Shaping a minibinder for ribosomal protein uS11

The binder covers a face of bacterial uS11, a protein of the small ribosomal subunit, where strands display threonines, valines and aromatic rings among basic side chains.

Target sequence: MAKGKKVKAKVKKKKKLHVPVGRLFVTSTYNNTVITLTDVDGNVLSWSSGGHIGYKGARKATAFSAQQAAEKLIDLALSQFQMKKLSIMSKGPGLGREPVIRSFQGSPIEVTSIKDVTPRPHNGTRDRSIKRK

Starting binder, 74 residues: SERERRERRFLNALQEALEIVAEEEERNGGTFQNERGETIEPDSPEFFREMFRRVAERGSPESREAAREYLASQ

Predicted structure:
């Protein structure tokens, strides 16, 4: 009899109740802003969006709705995951980007880095001078 | 690096998911529905999974791959 089930051997541990370091992904379009909270391995812990936070009928991608979505995730990160630090990656037109980033920077969670991966021409500003050795 | 490329693909897939959701909400009077025609609650885990299922079916090649990878890890 084969019993080849071997994936993630010691996965009997509990759910992730303590995630001191995480990542935040901010994705925005003209119609909405979605923010996704993950651990350092990229596993999604929770998410929120400006367009689906009980905001009625109006602009779903407003700065206010993005702020509301951010505040909801900040509360979750602190209360459910005990999060202390996170890094932010963002992409999109930026309508909801600034309110989300400001909300997290004003929170007890330490924002360790902020990256914008918005597409742009592939031009020679590689990290040659930043790489430092 | 591989990690940076995977993260970029994940962000792209999320962006495509938002566009798909917006199109469907416009068609359905402001709601997003599952395969059974039931309205999916905006704050539910089902909403997030369904967004990625649509990207896995209708997204760009790279976004389809990223969506499938996410769904398999859940």
């Amino acid at each position: 009899m084969a019993k080849g089930k071997k994936v993630k051997a010691k996965v009997k541990k509990k759910k992730k109740l303590h995630v001191p370091v995480g990542r935040l992904f901010v994705t925005s379009t003209y119609n909405n802003t979605v923010i996704t909270l993950t651990d350092v391995d990229g596993n999604v812990l929770s998410w929120s969006s400006g367009g689906h936070i009980g905001y009625k009928g109006a602009r779903k991608a407003t700065a206010f709705s993005a702020q509301q979505a951010a505040e909801k995730l900040i509360d979750l990160a602190l209360s459910q995951f005990q999060m202390k630090k996170l890094s932010i990656m963002s992409k999109g037109p930026g309508l909801g980007r600034e309110p989300v980033i400001r909300s997290f920077q004003g929170s007890p969670i330490e924002v360790t880095s902020i990256k914008d991966v918005t597409p742009r021409p592939h031009n020679g500003t590689r990290d040659r001078s930043i790489k430092r050795k | 690096s591989e990690r940076e490329r995977r993260e970029r693909r994940f962000l792209n897939a999320l962006q495509e998911a938002l566009e798909i959701v917006a199109e469907e909400e416009e068609r359905n009077g402001g709601t997003f529905q599952n395969e059974r025609g039931e309205t999916i609650e905006p704050d539910s885990p089902e909403f997030f999974r369904e967004m990625f299922r649509r990207v896995a079916e209708r997204g760009s090649p790279e976004s389809r791959e990223a969506a499938r990878e996410y769904l398999a890890s859940q």

All structures and binding outcomes here are computed, not measured. Substitutions are always in the binder, and each trial is compared with the parent, the best design so far.

1. Binder E7, in the first helix, lies against target R23, F25 and M89, forming a salt bridge with R23; binder N12 hydrogen-bonds to target K91. With E7Y+N12Q, would predicted binding suffer? No, it would hold steady, and the parent stays. Y7 meets target R23, F25 and G42, and Q12 keeps the hydrogen bond. The binder shifts, losing the bridge from its E4 to target K115 but gaining one from its R3 to target D41, so the changes may cancel.

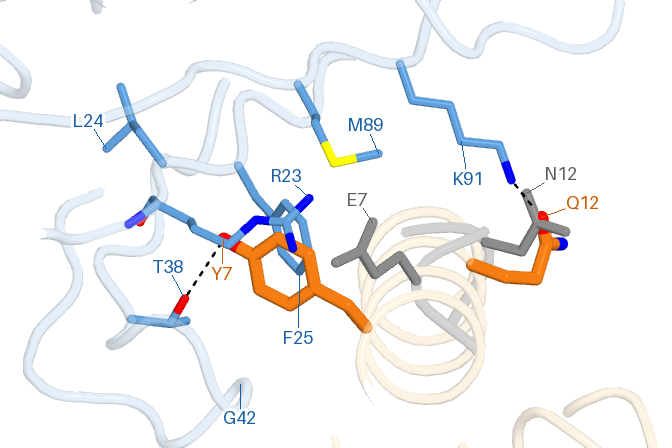
E7Y+N12Q near target R23, F25 and K91, with old side chains gray, new ones orange and target residues blue. Here and below, any dashes link polar atoms that lie close in one sampled model; the text counts only contacts that most of the models share.

2. Binder Q15 rests on target T27, and the loop residue D43 pairs with target K72. Is Q15N+D43W a predicted upgrade? No, a downgrade, and it is dropped. No reliable pose emerges, so contacts cannot explain the loss. A shorter reach at 15 or a bulky ring at 43 could be responsible.

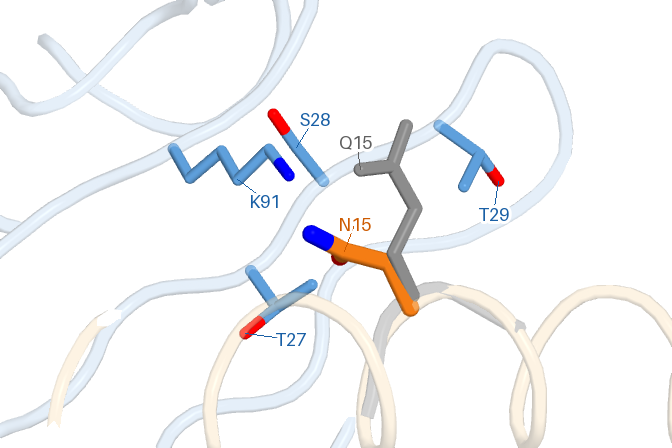
Q15N laid onto the parent's pose, near target T27 and K91.

3. Binder E7 bridges to target R23, while E25 hydrogen-bonds to target H52 and pairs with K60. Does E7S+E25S represent an improvement in predicted binding? No, it is neither better nor worse, so the parent remains. In a shifted pose, S7 hydrogen-bonds to target R23 and still touches F25 and M89, while S25 meets target G54. Neither salt bridge appears essential.

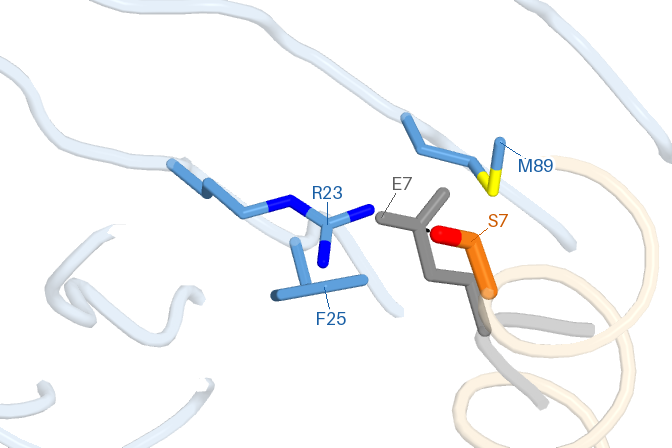
E7S beside target R23, F25 and M89.

4. Binder L18 sits on target T27, T29, N32 and V34. In the second helix, P45 has no stable contact and F47 leans on target W47 and H52. If L18M+P45M+F47Y were made, would modelled binding suffer? No, it would improve, and this becomes the parent. M18 additionally reaches target S28 and T33, M45 finds target V44, and Y47 keeps the old ring's partners. Hydrogen bonds also appear from binder Q15 to target K91 and from binder S44's backbone to target W47. Flexible methionines may cover more surface, though the substitutions share the credit.

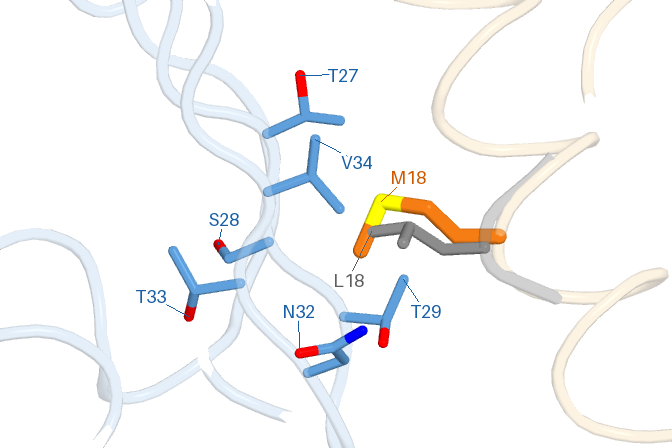
L18M among target T27, S28, T29, N32, T33 and V34.

5. Binder L14 touches target T27; D43 now hydrogen-bonds to target H52 as well as pairing with K72. Is L14V+D43G an upgrade in the prediction? Yes, an upgrade, and both substitutions carry forward. V14 contacts target T27 and V34, G43 makes backbone hydrogen bonds to target W47 and H52, and binder F10 gains target V44. Smaller residues may let the surfaces settle together, outweighing the lost salt bridge.

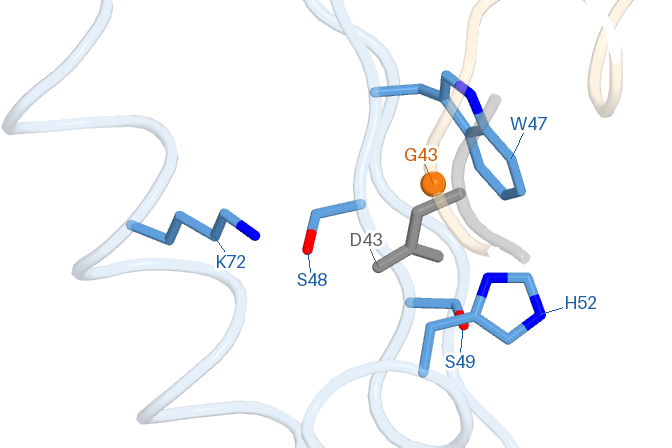
D43G near target W47, H52 and K72.

6. Binder E7 still pairs with target R23, and the loop's P42 rests against target H52. Does E7L+P42A improve computed binding? No, it is a regression and is set aside. L7 lies on target R23 and F25, A42 only grazes H52, and binder R3 loses a hydrogen bond to the backbone of target V40. Since tyrosine and serine were tolerated at 7, losing proline's packing and rigidity is a plausible cause.

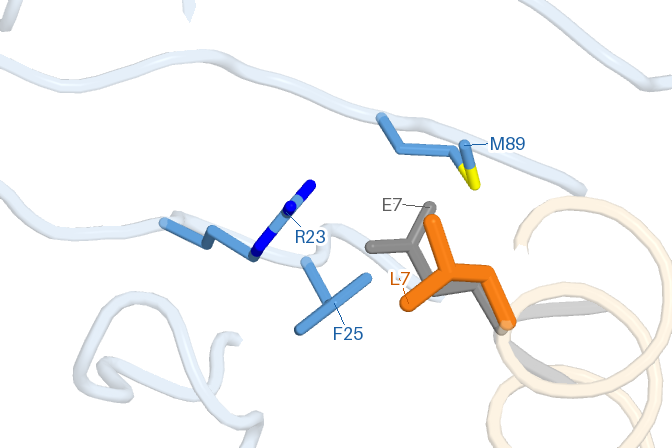
E7L beside target R23, F25 and M89.

7. Binder R3 bonds to the backbone of target V40 despite the nearby positive charge of target R23, while binder E25 just brushes target H52. Would R3M+E25K hurt predicted binding? Yes, it would suffer, and the parent stands. M3 scarcely reaches R23, and K25 has no lasting contact. The lost hydrogen bond may matter, as may adding a lysine against a basic target.

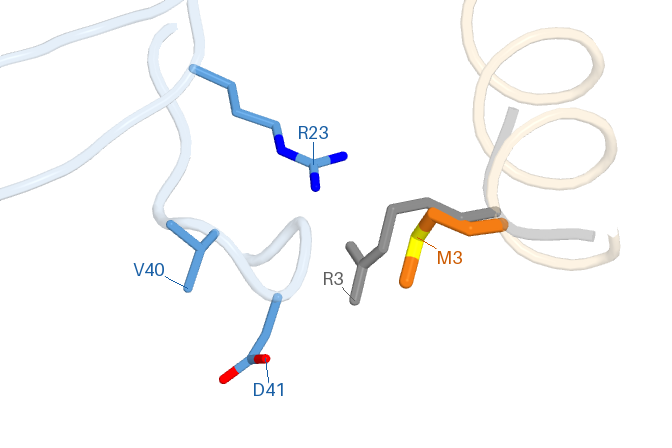
R3M near target R23, V40 and D41.

8. Neither binder I40, in the loop, nor A66, in the third helix, consistently touches the target. Is I40L+A66G a modelled upgrade? Yes, and it becomes the parent. The new residues also stay off the target, and the only addition is binder R8 approaching the like-charged target K115. The contacts do not explain this gain.

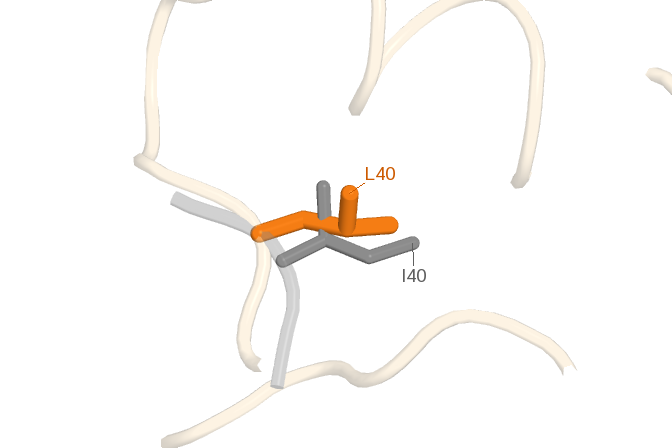
I40L, with no target residue close enough to be drawn.

9. Binder E7 pairs with target R23, and F48 nestles against target T36, V44 and W47. Does E7R+F48V represent an improvement in predicted binding? No, a large regression, and it is discarded. The model cannot place the binder with confidence. Arginine could repel target R23, and valine could leave the hydrophobic patch underfilled.

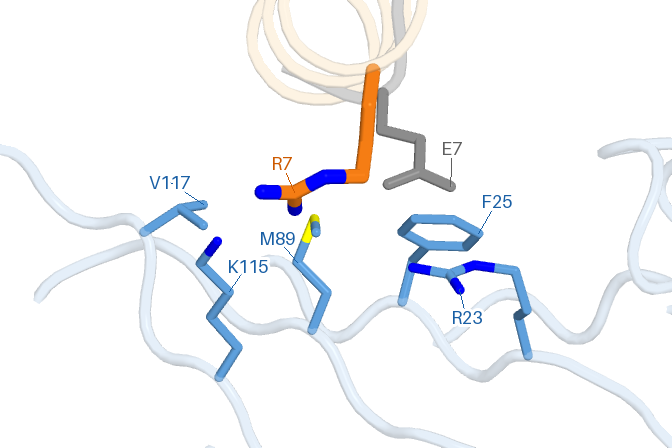
E7R laid onto the parent's pose, near target R23, F25 and M89.

10. The same binder residues are in play, E7 by target R23 and F48 on target T36, V44 and W47. With E7Q+F48L, would computed binding suffer? No, it would hold steady, leaving the parent in place. Q7 retains target F25 and M89 without the salt bridge, and L48 retains target V44 and W47. Neither the charge nor the ring seems required.

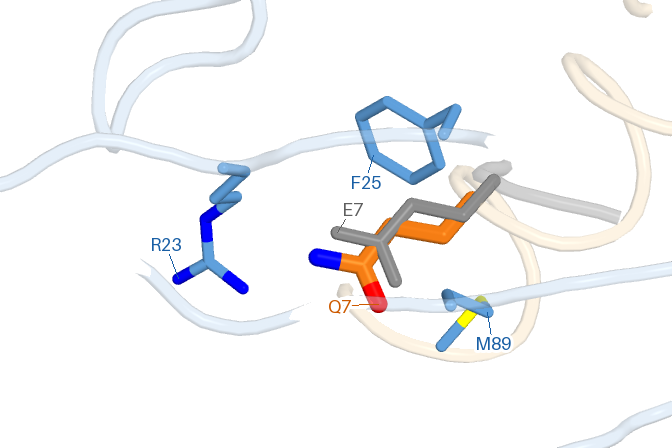
E7Q beside target R23, F25 and M89.

11. Binder R6 makes only glancing contact with target D41, and M45 covers target V44. Is R6E+M45T a predicted upgrade? No, a steep downgrade, and neither is kept. There is no trustworthy pose to interpret. Glutamate might repel target D41, while threonine offers less hydrophobic surface and suits a helix less well.

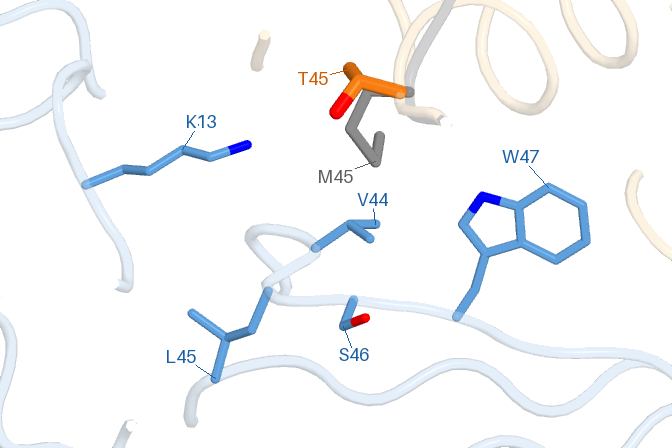
M45T near target V44, S46 and W47.

12. Binder M18 spreads across target T27, T29, N32, T33 and V34, and G43 bonds through its backbone to target W47. Does M18Q+G43E improve modelled binding? No, it is neither better nor worse, and the parent is retained. Q18 touches target V34 and hydrogen-bonds to the backbone of T27. E43 keeps the W47 bond and adds target S48, H52 and a salt bridge to K72. Gains in the loop may offset thinner packing at 18.

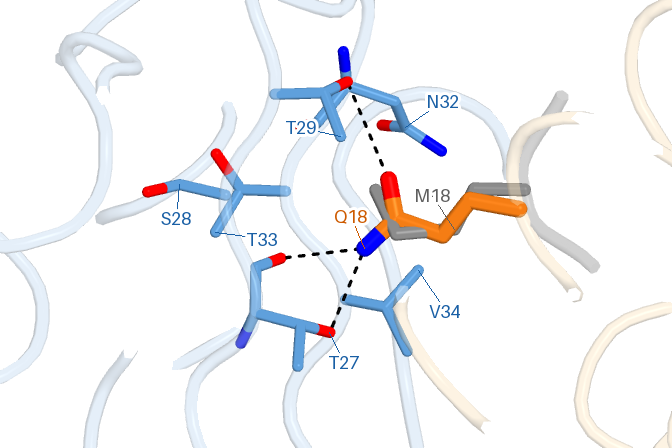
M18Q near target T27, N32 and V34.

13. Binder E7 bridges to target R23, G43 bonds to target W47, and F48 lies on target T36, V44 and W47. If E7R+G43N+F48I were made, would predicted binding suffer? Yes, severely, so the parent stays. No dependable pose is found. As in trial 9, arginine at 7 accompanies a beta-branched residue at 48, so their effects cannot be separated, and N43 may also contribute.

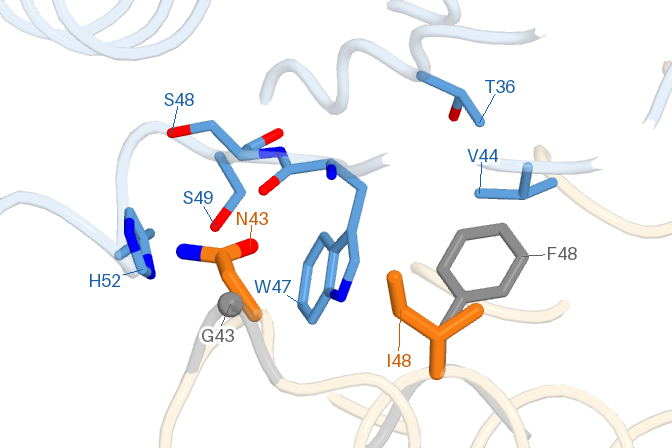
G43N+F48I laid onto the parent's pose, near target T36, V44, W47 and H52.

14. Binder R6 skims target D41, and binder Y47 lies against target W47. Is R6Y+Y47E an upgrade in computed binding? No, a downgrade, and it goes no further. Y6 has no persistent contact. E47 still touches target W47 and hydrogen-bonds to H52, and binder M51 also reaches W47. These additions may not compensate for losing the aromatic ring or the arginine.

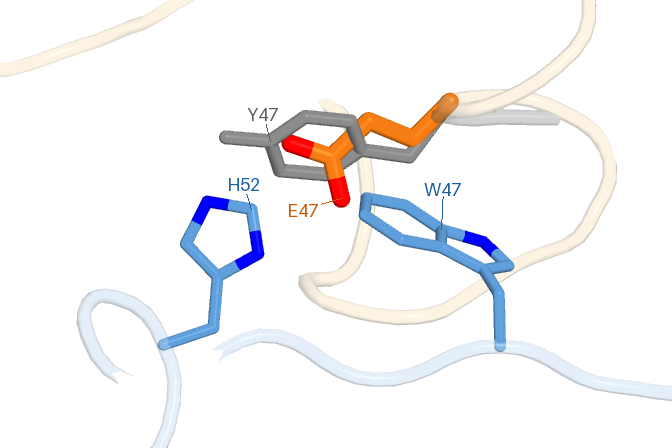
Y47E beside target W47 and H52.

15. Binder M18 covers the target's T27 to V34 patch, and P42 sits against target H52. Does M18F+P42D represent a predicted improvement? No, a large regression, and the parent is unchanged. F18 touches only target V34, and binder V14 loses target T27, although D42 hydrogen-bonds to H52. A rigid ring probably fits less well than a flexible chain, and removing proline may cost something too.

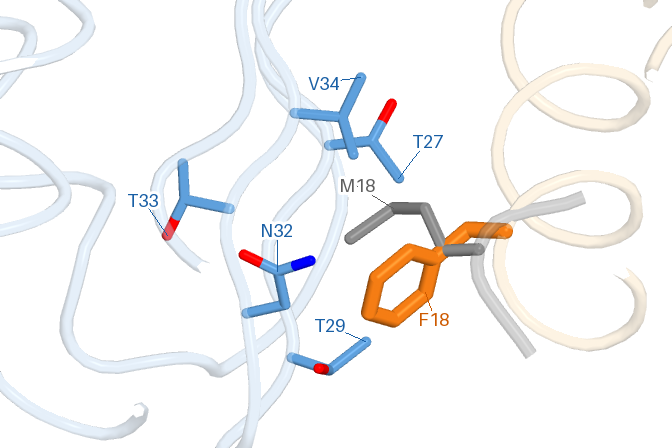
M18F near target T27, T29, N32 and V34.

16. Binder N12 hydrogen-bonds to target K91, while S63, in the third helix, has no regular target contact. Would N12T+S63A harm predicted binding? No, binding would improve, and both are kept. T12 preserves the hydrogen bond, A63 stays clear of the target, and binder M18 regains target S28. Alanine may stabilize its helix, but the contacts explain little.

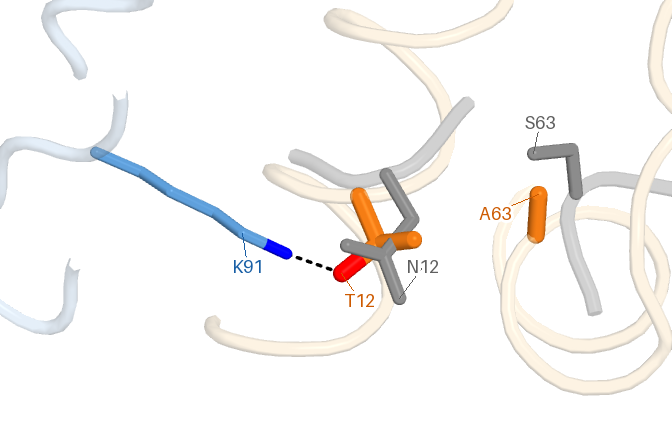
N12T+S63A, with target K91 drawn.

The design from trial 16 is the best overall, predicted to bind far better than the start, with a confidently modelled interface. It carries N12T+L14V+L18M+I40L+D43G+P45M+F47Y+S63A+A66G.

Final binder: SERERRERRFLTAVQEAMEIVAEEEERNGGTFQNERGETLEPGSMEYFREMFRRVAERGSPEAREGAREYLASQ

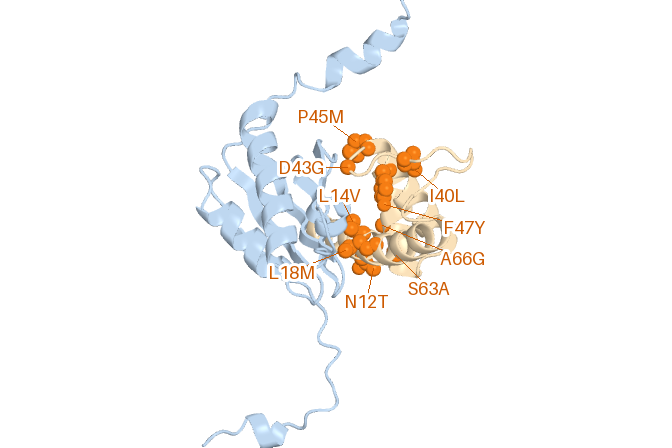
The final complex, with the target pale blue, the binder pale orange and side chains that differ from the start as orange spheres.

The predictions favor two largely hydrophobic contact regions, though every trial combines substitutions and individual preferences remain inferences. In the first helix, binder F10 and L11 cover target F25, while compact V14 and flexible M18 lie over target T27 and V34. Around target V44, W47 and H52, the favored binder has proline at 42, backbone hydrogen bonds from 43 and 44, methionine at 45, an aromatic at 47, and phenylalanine or leucine at 48.

At the edges, the models favor a hydrogen-bonding side chain at binder position 12 for target K91, and keeping the binder's arginines at 3 and 6. Position 7 tolerates several uncharged residues, so its salt bridge looks optional. The predictions argue against arginine at 7 together with valine or isoleucine at 48, and more tentatively against phenylalanine at 18, lysine at 25, tryptophan at 43, threonine at 45, glutamate at 47 and replacing P42.